Substitutions in a nanobody against a sigma-70 region 2 protein

The target was the RNA polymerase sigma-70 region 2 domain-containing protein from Telmatocola sphagniphila.

Target sequence: MLIPMTVPVSIPVLSLEARQQAFVTILPLLETKARFALRDLASPHDREDAVAEVVALAWEHFRQSRPLPASRFIQQIPLFIATVRQRLSSCPV

Starting nanobody sequence, numbered sequentially: QVQLVESGGGLVQAGDSLTLSCAASGRSFGGRAMGWFRQHPGKEREFVASIIPIIGATYYADSVKGRFTISRDDVKNMVYLQMNSLKPEDTAVYYCAAAAGFRLGLSPEDVAYWGQGTQVTVSS

All structures and binding effects described here were predicted by computation, and none was measured.

Round 1 tried I55L in the binder's CDR2 loop, and it was predicted to be deleterious. Ile55 had rested against target Gln20, Phe23, Leu27 and Trp59, whereas leucine kept only the backbone hydrogen bond to Gln20. The pose shifted, with binder Arg32 gaining a salt bridge to target Asp49 and binder Phe102 leaving target Val51. Leucine matches isoleucine in size but branches farther from the backbone, so this largely hydrophobic patch appeared to be sensitive to shape.

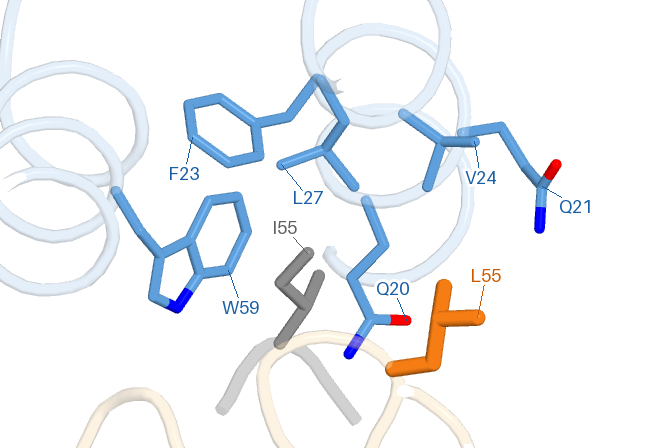
Binder substitution I55L, with the old side chain in gray, the new one in orange, and target Gln20, Gln21, Phe23, Val24, Leu27 and Trp59 in blue. Here and below, any dashes link polar atoms that lie close in one sampled model; the text goes by what most predictions agree on, which may be fewer bonds.

Round 2 returned to the starting design with I55F, which was predicted to be strongly deleterious. The binder could no longer be placed on the target with confidence, so there were no new contacts to interpret. A rigid aromatic ring may have fitted poorly where isoleucine had lain beside target Phe23 and Trp59. The starting sequence remained the working design.

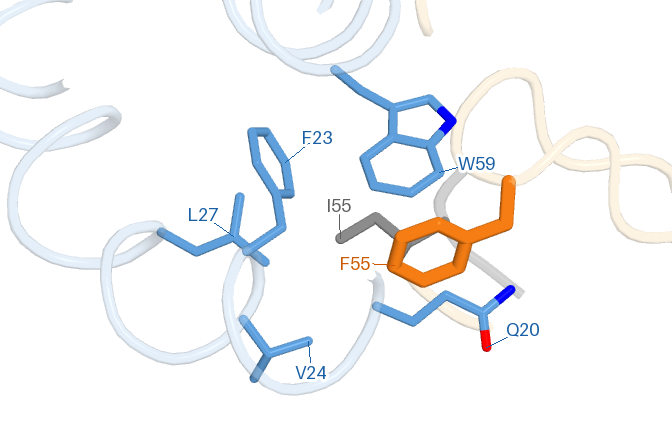
Binder substitution I55F with target Gln20, Phe23, Val24, Leu27 and Trp59.

In round 3, F29G in CDR1 was predicted to be beneficial and entered the working design. Neither residue made a stable contact with the target, and the differences lay elsewhere. Binder Ile54 reached target Val55, and binder Ala100 and Phe102 gained backbone hydrogen bonds to target Arg35 and Glu31, respectively, although Phe102 lost target Val51. Exchanging a bulky ring for flexible glycine may have let the neighboring loops settle differently.

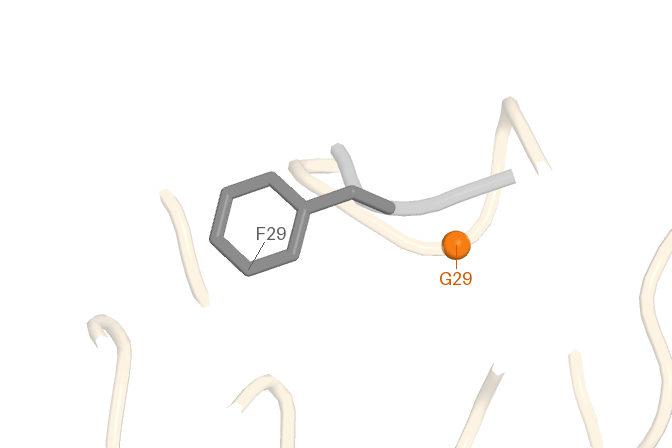
Binder substitution F29G, with no target residue near enough to be drawn.

Round 4 introduced A100R in CDR3, with a predicted effect that was neutral. Arginine only grazed target Glu31 and Arg35, forming no salt bridge, and alanine's backbone hydrogen bond to Arg35 disappeared. That bond therefore seemed dispensable, and unlikely to explain the benefit of F29G by itself. The working design kept Ala100.

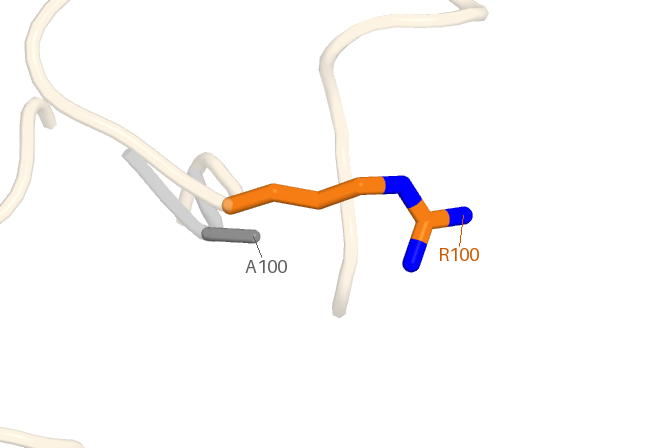
Binder substitution A100R, with no target residue within drawing range.

A57G in CDR2, the substitution in round 5, was predicted to be strongly deleterious and was discarded. Ala57 had made only glancing contact with target Gln20, Gln21 and Val24, yet without its methyl group no reliable arrangement of the complex emerged. Glycine allows many more backbone conformations, so alanine may have helped to hold the loop in shape.

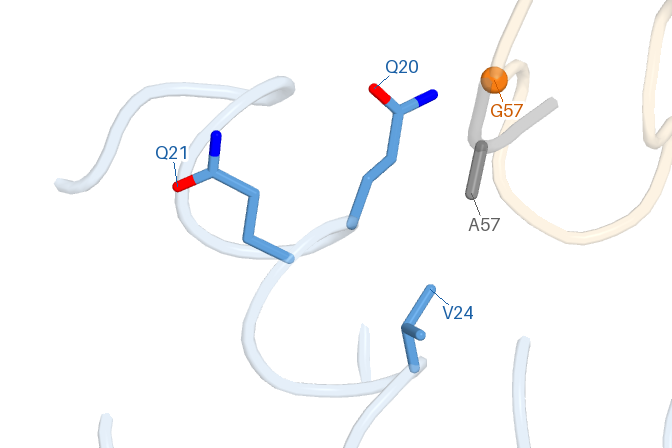
Binder substitution A57G beside target Gln20, Gln21 and Val24.

Round 6 tested A57L, which was also predicted to be strongly deleterious. Leucine pressed against target Gln20 and Val24, which alanine had merely brushed. Meanwhile binder Ile54 lost target Val55, and binder Phe102 lost its backbone hydrogen bond to target Glu31. The added local contact may have come at the expense of the wider fit, and Ala57 stayed.

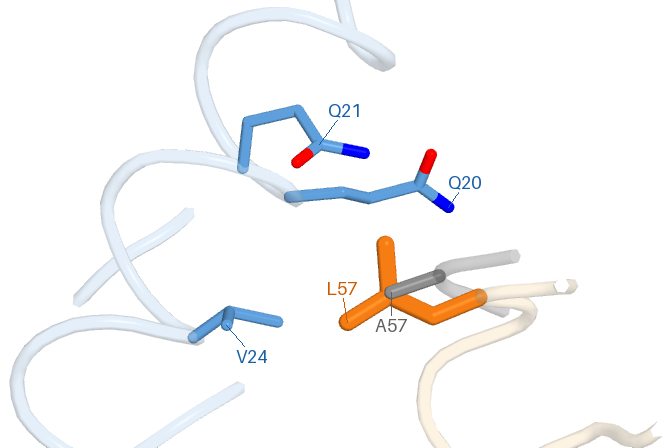
Binder substitution A57L beside target Gln20, Gln21 and Val24.

Round 7 made A57I, and the prediction was deleterious, though less so than for glycine or leucine. Isoleucine lay against target Gln20, Gln21 and Val24 more fully than alanine had, with no losses elsewhere. The contacts did not explain the penalty, but they showed that touching more of the target need not improve a design. The substitution was dropped.

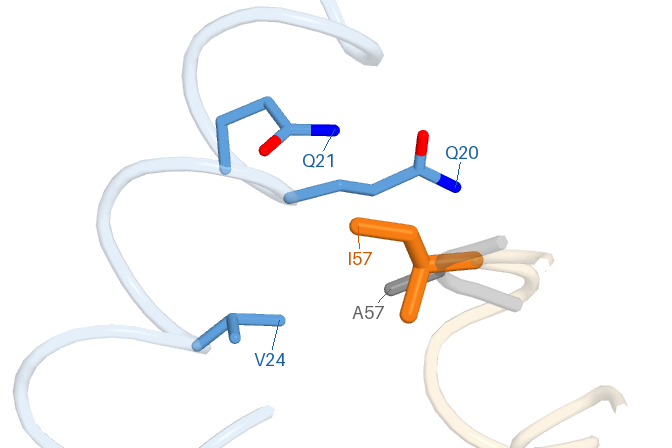
Binder substitution A57I beside target Gln20, Gln21 and Val24.

In round 8, G105K in CDR3 was predicted to be beneficial, and it joined F29G in the working design. Neither glycine nor lysine engaged the target steadily, so direct contacts offered no explanation. Replacing glycine might have restrained the loop carrying binder Phe102, or the positive charge might have acted at a distance. This substitution alone could not separate those possibilities.

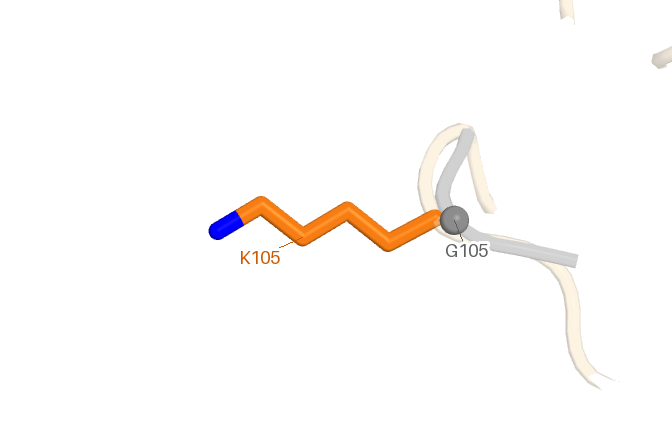
Binder substitution G105K, with no target residue close enough to appear.

Round 9 brought A100S, which was predicted to be neutral and was not carried forward. Serine preserved alanine's backbone hydrogen bond to target Arg35, and its hydroxyl added no new contact. Taken with the arginine result, this suggested that the side chain at binder position 100 mattered little.

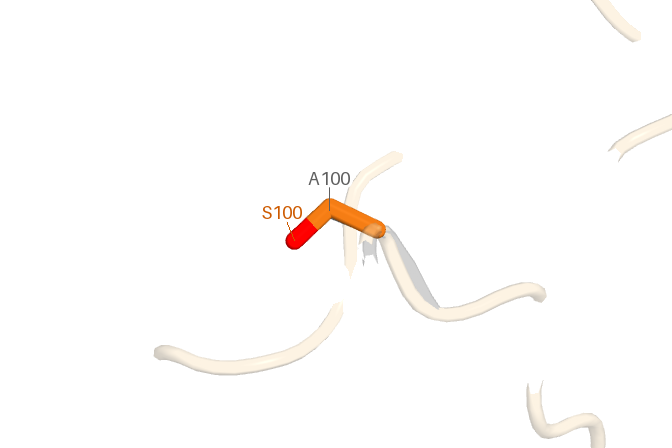
Binder substitution A100S, with no target residue near enough to be shown.

For F102N in CDR3, tried in round 10, the predicted effect was deleterious. The phenylalanine had spanned target Leu27, Glu31, Ala52 and Val55. Asparagine stayed against Leu27 and Glu31 and added a hydrogen bond to Glu31 alongside the backbone one, but it no longer reached Ala52 or Val55. Binder Arg27 also gained a salt bridge to target Asp46. The new polar interactions apparently could not replace a ring covering hydrophobic surface, perhaps because polar groups must give up water to pair. Phe102 was retained.

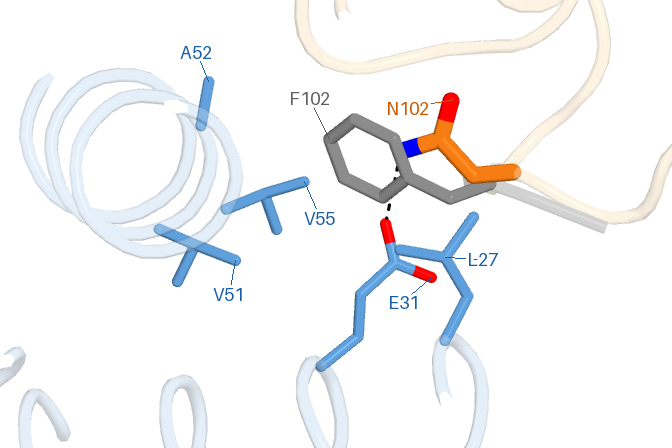
Binder substitution F102N among target Leu27, Glu31, Val51, Ala52 and Val55.

Round 11 placed G56L in CDR2, where it was predicted to be deleterious. Leucine, like glycine, only skimmed target Gln20, leaving the result unexplained by contacts. Glycine can adopt backbone angles that strain other residues, and the loop may have needed that freedom next to binder Ile55. The working design kept Gly56.

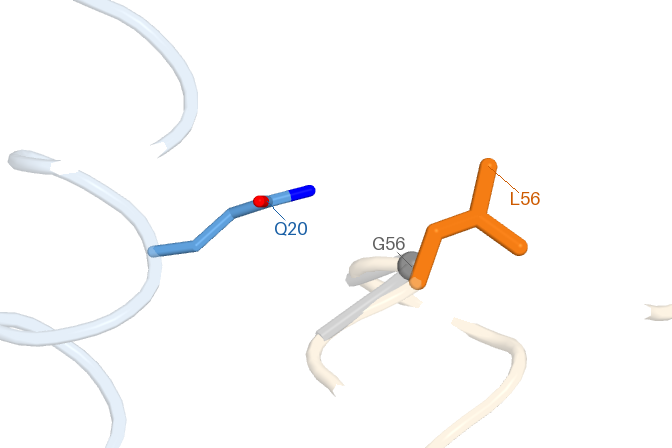
Binder substitution G56L near target Gln20.

Round 12 repeated A57L, now with Lys105 present, and it was again predicted to be strongly deleterious and set aside. Leucine once more made closer contact than alanine with target Gln20 and Val24, but this time nothing was lost elsewhere. The losses in round 6 were therefore probably not the whole explanation, and a poor local fit of the loop seemed more plausible.

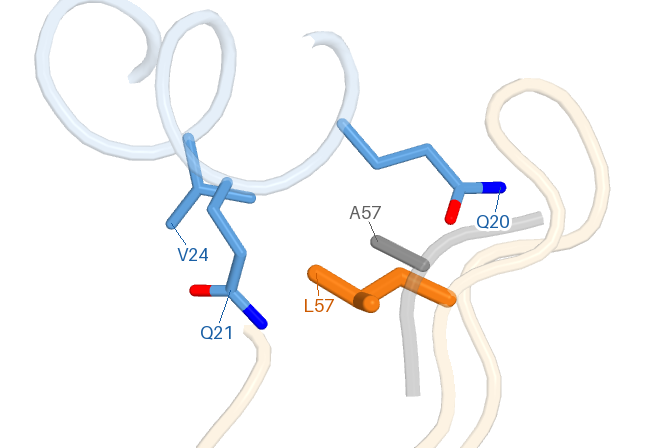
Binder substitution A57L with target Gln20, Gln21 and Val24.

R27D reversed a charge in CDR1 in round 13 and was predicted to be deleterious. Arg27 had lain against target His45 and hydrogen bonded to it. The shorter aspartate lost those interactions and brought a negative charge near target Asp49. The loss and the likely repulsion seemed to outweigh a new backbone hydrogen bond from binder Gly56 to target Gln20, and Arg27 remained.

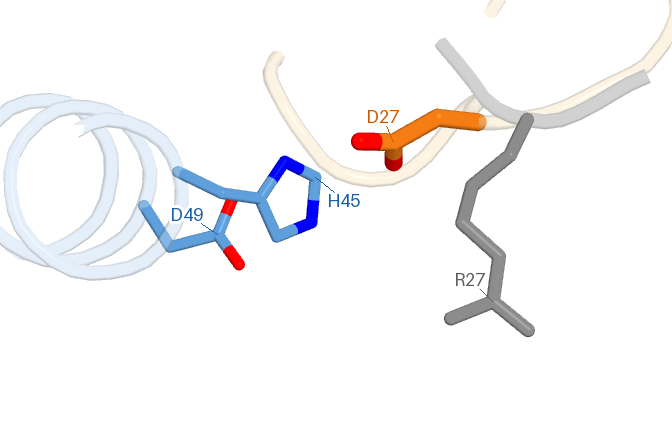
Binder substitution R27D with target His45 and Asp49, the old binder superimposed on the new pose.

In round 14, I52T in CDR2 was predicted to be strongly deleterious and was rejected. Ile52 had only slight contact with target Leu27, but the threonine variant yielded no trustworthy placement on the target. So light a contact hardly accounted for the result. Isoleucine may have supported the binder's own loops in a way that smaller, more polar threonine could not.

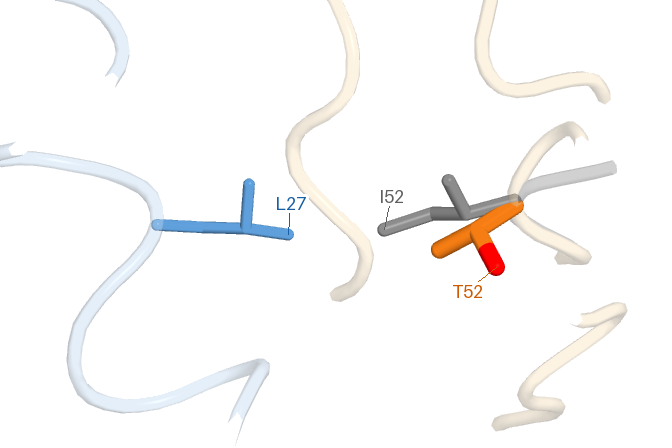
Binder substitution I52T with target Leu27, the variant superimposed on the earlier design's pose.

Round 15 tried A57P, and its predicted effect was strongly deleterious. Proline sat more firmly than alanine against target Gln20 and Val24, while binder Ile54 lost touch with target Val55. Proline restricts the backbone and lacks an amide hydrogen, either of which could have disturbed the shape of CDR2. The working design was unchanged.

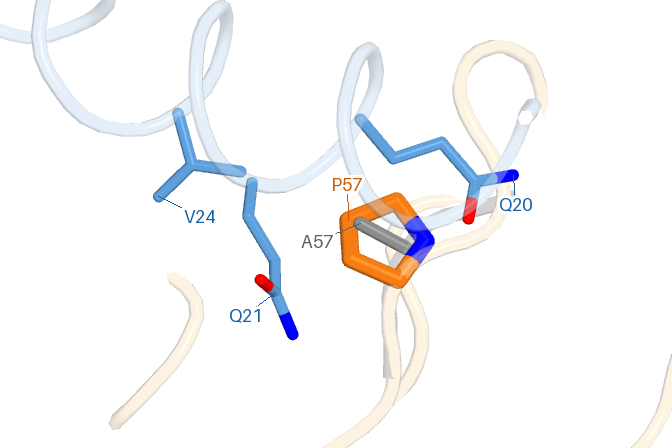
Binder substitution A57P beside target Gln20, Gln21 and Val24.

I54Y, made in CDR2 in round 16, was predicted to be deleterious. Ile54 had covered target Ala52, Val55 and Ala56, whereas tyrosine met only Ala56. These small nonpolar residues lay together on a helix, and compact, branched isoleucine probably followed that surface better than a long, flat ring with a polar tip. Ile54 was kept.

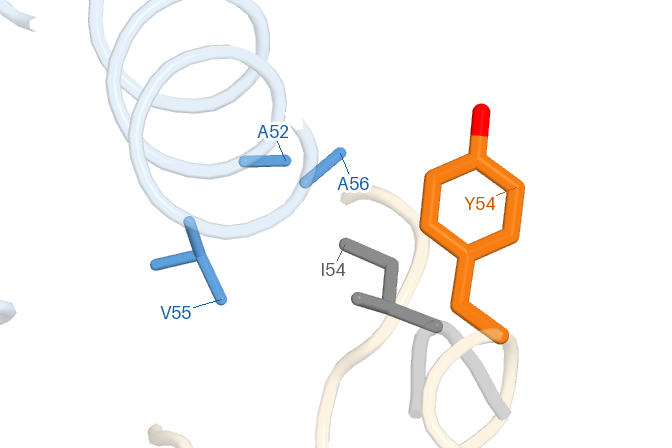
Binder substitution I54Y with target Ala52, Val55 and Ala56.

Round 17 tested R32F in CDR1, which was predicted to be neutral and was not adopted. Arg32 had leaned on target Glu48, forming a salt bridge with it and a hydrogen bond to its backbone, but had also sat near the positive charge of target Arg35. Phenylalanine retained only the packing against Glu48. Losing both the attraction and the repulsion may have left the balance about even.

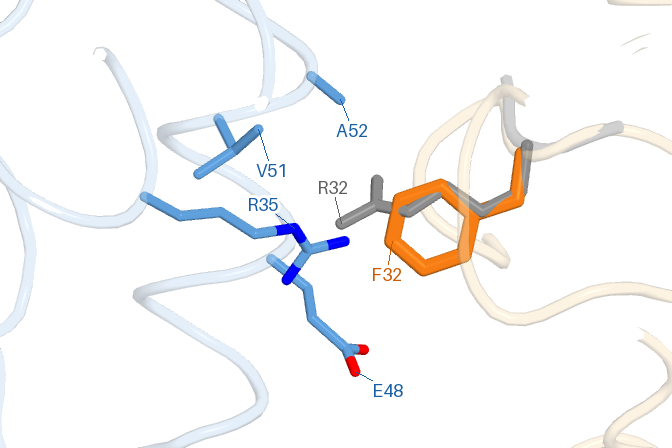
Binder substitution R32F with target Arg35, Glu48, Val51 and Ala52.

In round 18, A57T was predicted to be strongly deleterious and was discarded. Threonine settled against target Val24 in place of alanine's light contacts. Binder Leu104 lost its own contact with Val24, while binder Ile54 gained a backbone hydrogen bond to target Trp59. Smaller, larger, cyclic and polar replacements had now all fared worse, suggesting that alanine offered a particular combination of small size and backbone preference.

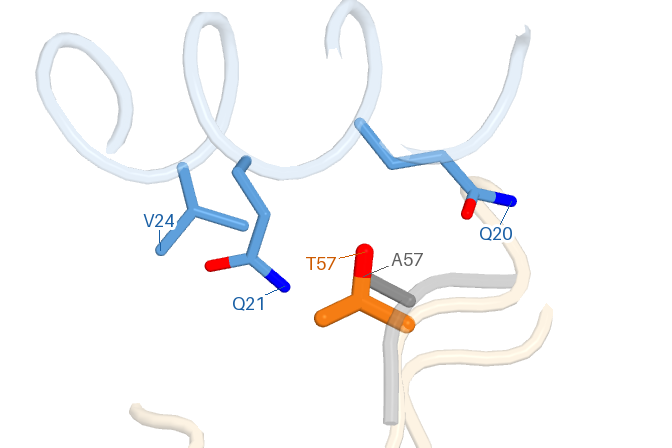
Binder substitution A57T beside target Gln20, Gln21 and Val24.

The best design overall carried F29G and G105K. Together they were predicted to be strongly beneficial relative to the start, although confidence in the modelled interface was only moderate.

Final nanobody sequence: QVQLVESGGGLVQAGDSLTLSCAASGRSGGGRAMGWFRQHPGKEREFVASIIPIIGATYYADSVKGRFTISRDDVKNMVYLQMNSLKPEDTAVYYCAAAAGFRLKLSPEDVAYWGQGTQVTVSS

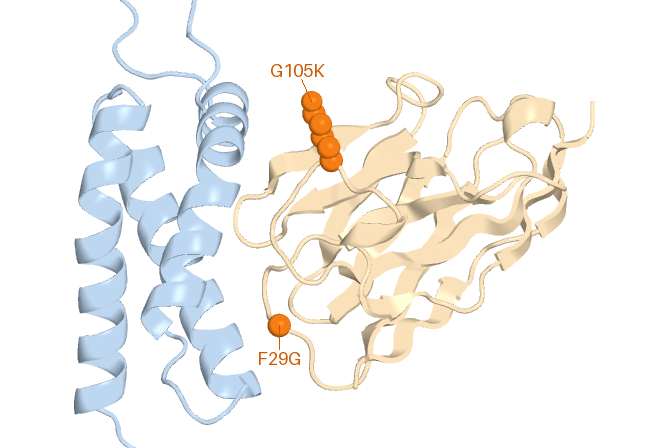
The whole final complex, with the target in pale blue, the binder in pale orange, and the side chains changed by F29G and G105K as orange spheres.

Against this target, the predictions favored closely fitted hydrophobic side chains on the helical surface. Binder Ile54 covered target Ala52, Val55 and Ala56, and binder Ile55 met target Phe23 and Trp59 while making a backbone hydrogen bond to target Gln20. Both positions did best with isoleucine, and aromatic replacements were disfavored, as was even leucine at 55. Binder Phe102 spanned target Leu27, Glu31, Ala52 and Val55, where its ring was preferred to a small polar side chain. Binder Leu104 added contact with target Val24, but was never varied.

Among the polar contacts, the predictions favored binder Arg27 against target His45 over an acidic residue near target Asp49. Binder position 32 accepted arginine or phenylalanine against target Glu48, and binder position 100 tolerated alanine, serine or arginine.

Binder residues with little direct contact mattered too. The predictions favored keeping Ile52, Gly56 and especially Ala57, and avoiding extra bulk at 56 and 57 even where it added contact. They also favored glycine at 29 and lysine at 105, neither of which touched the target steadily, and which may have helped through the way the loops presented their contacting residues.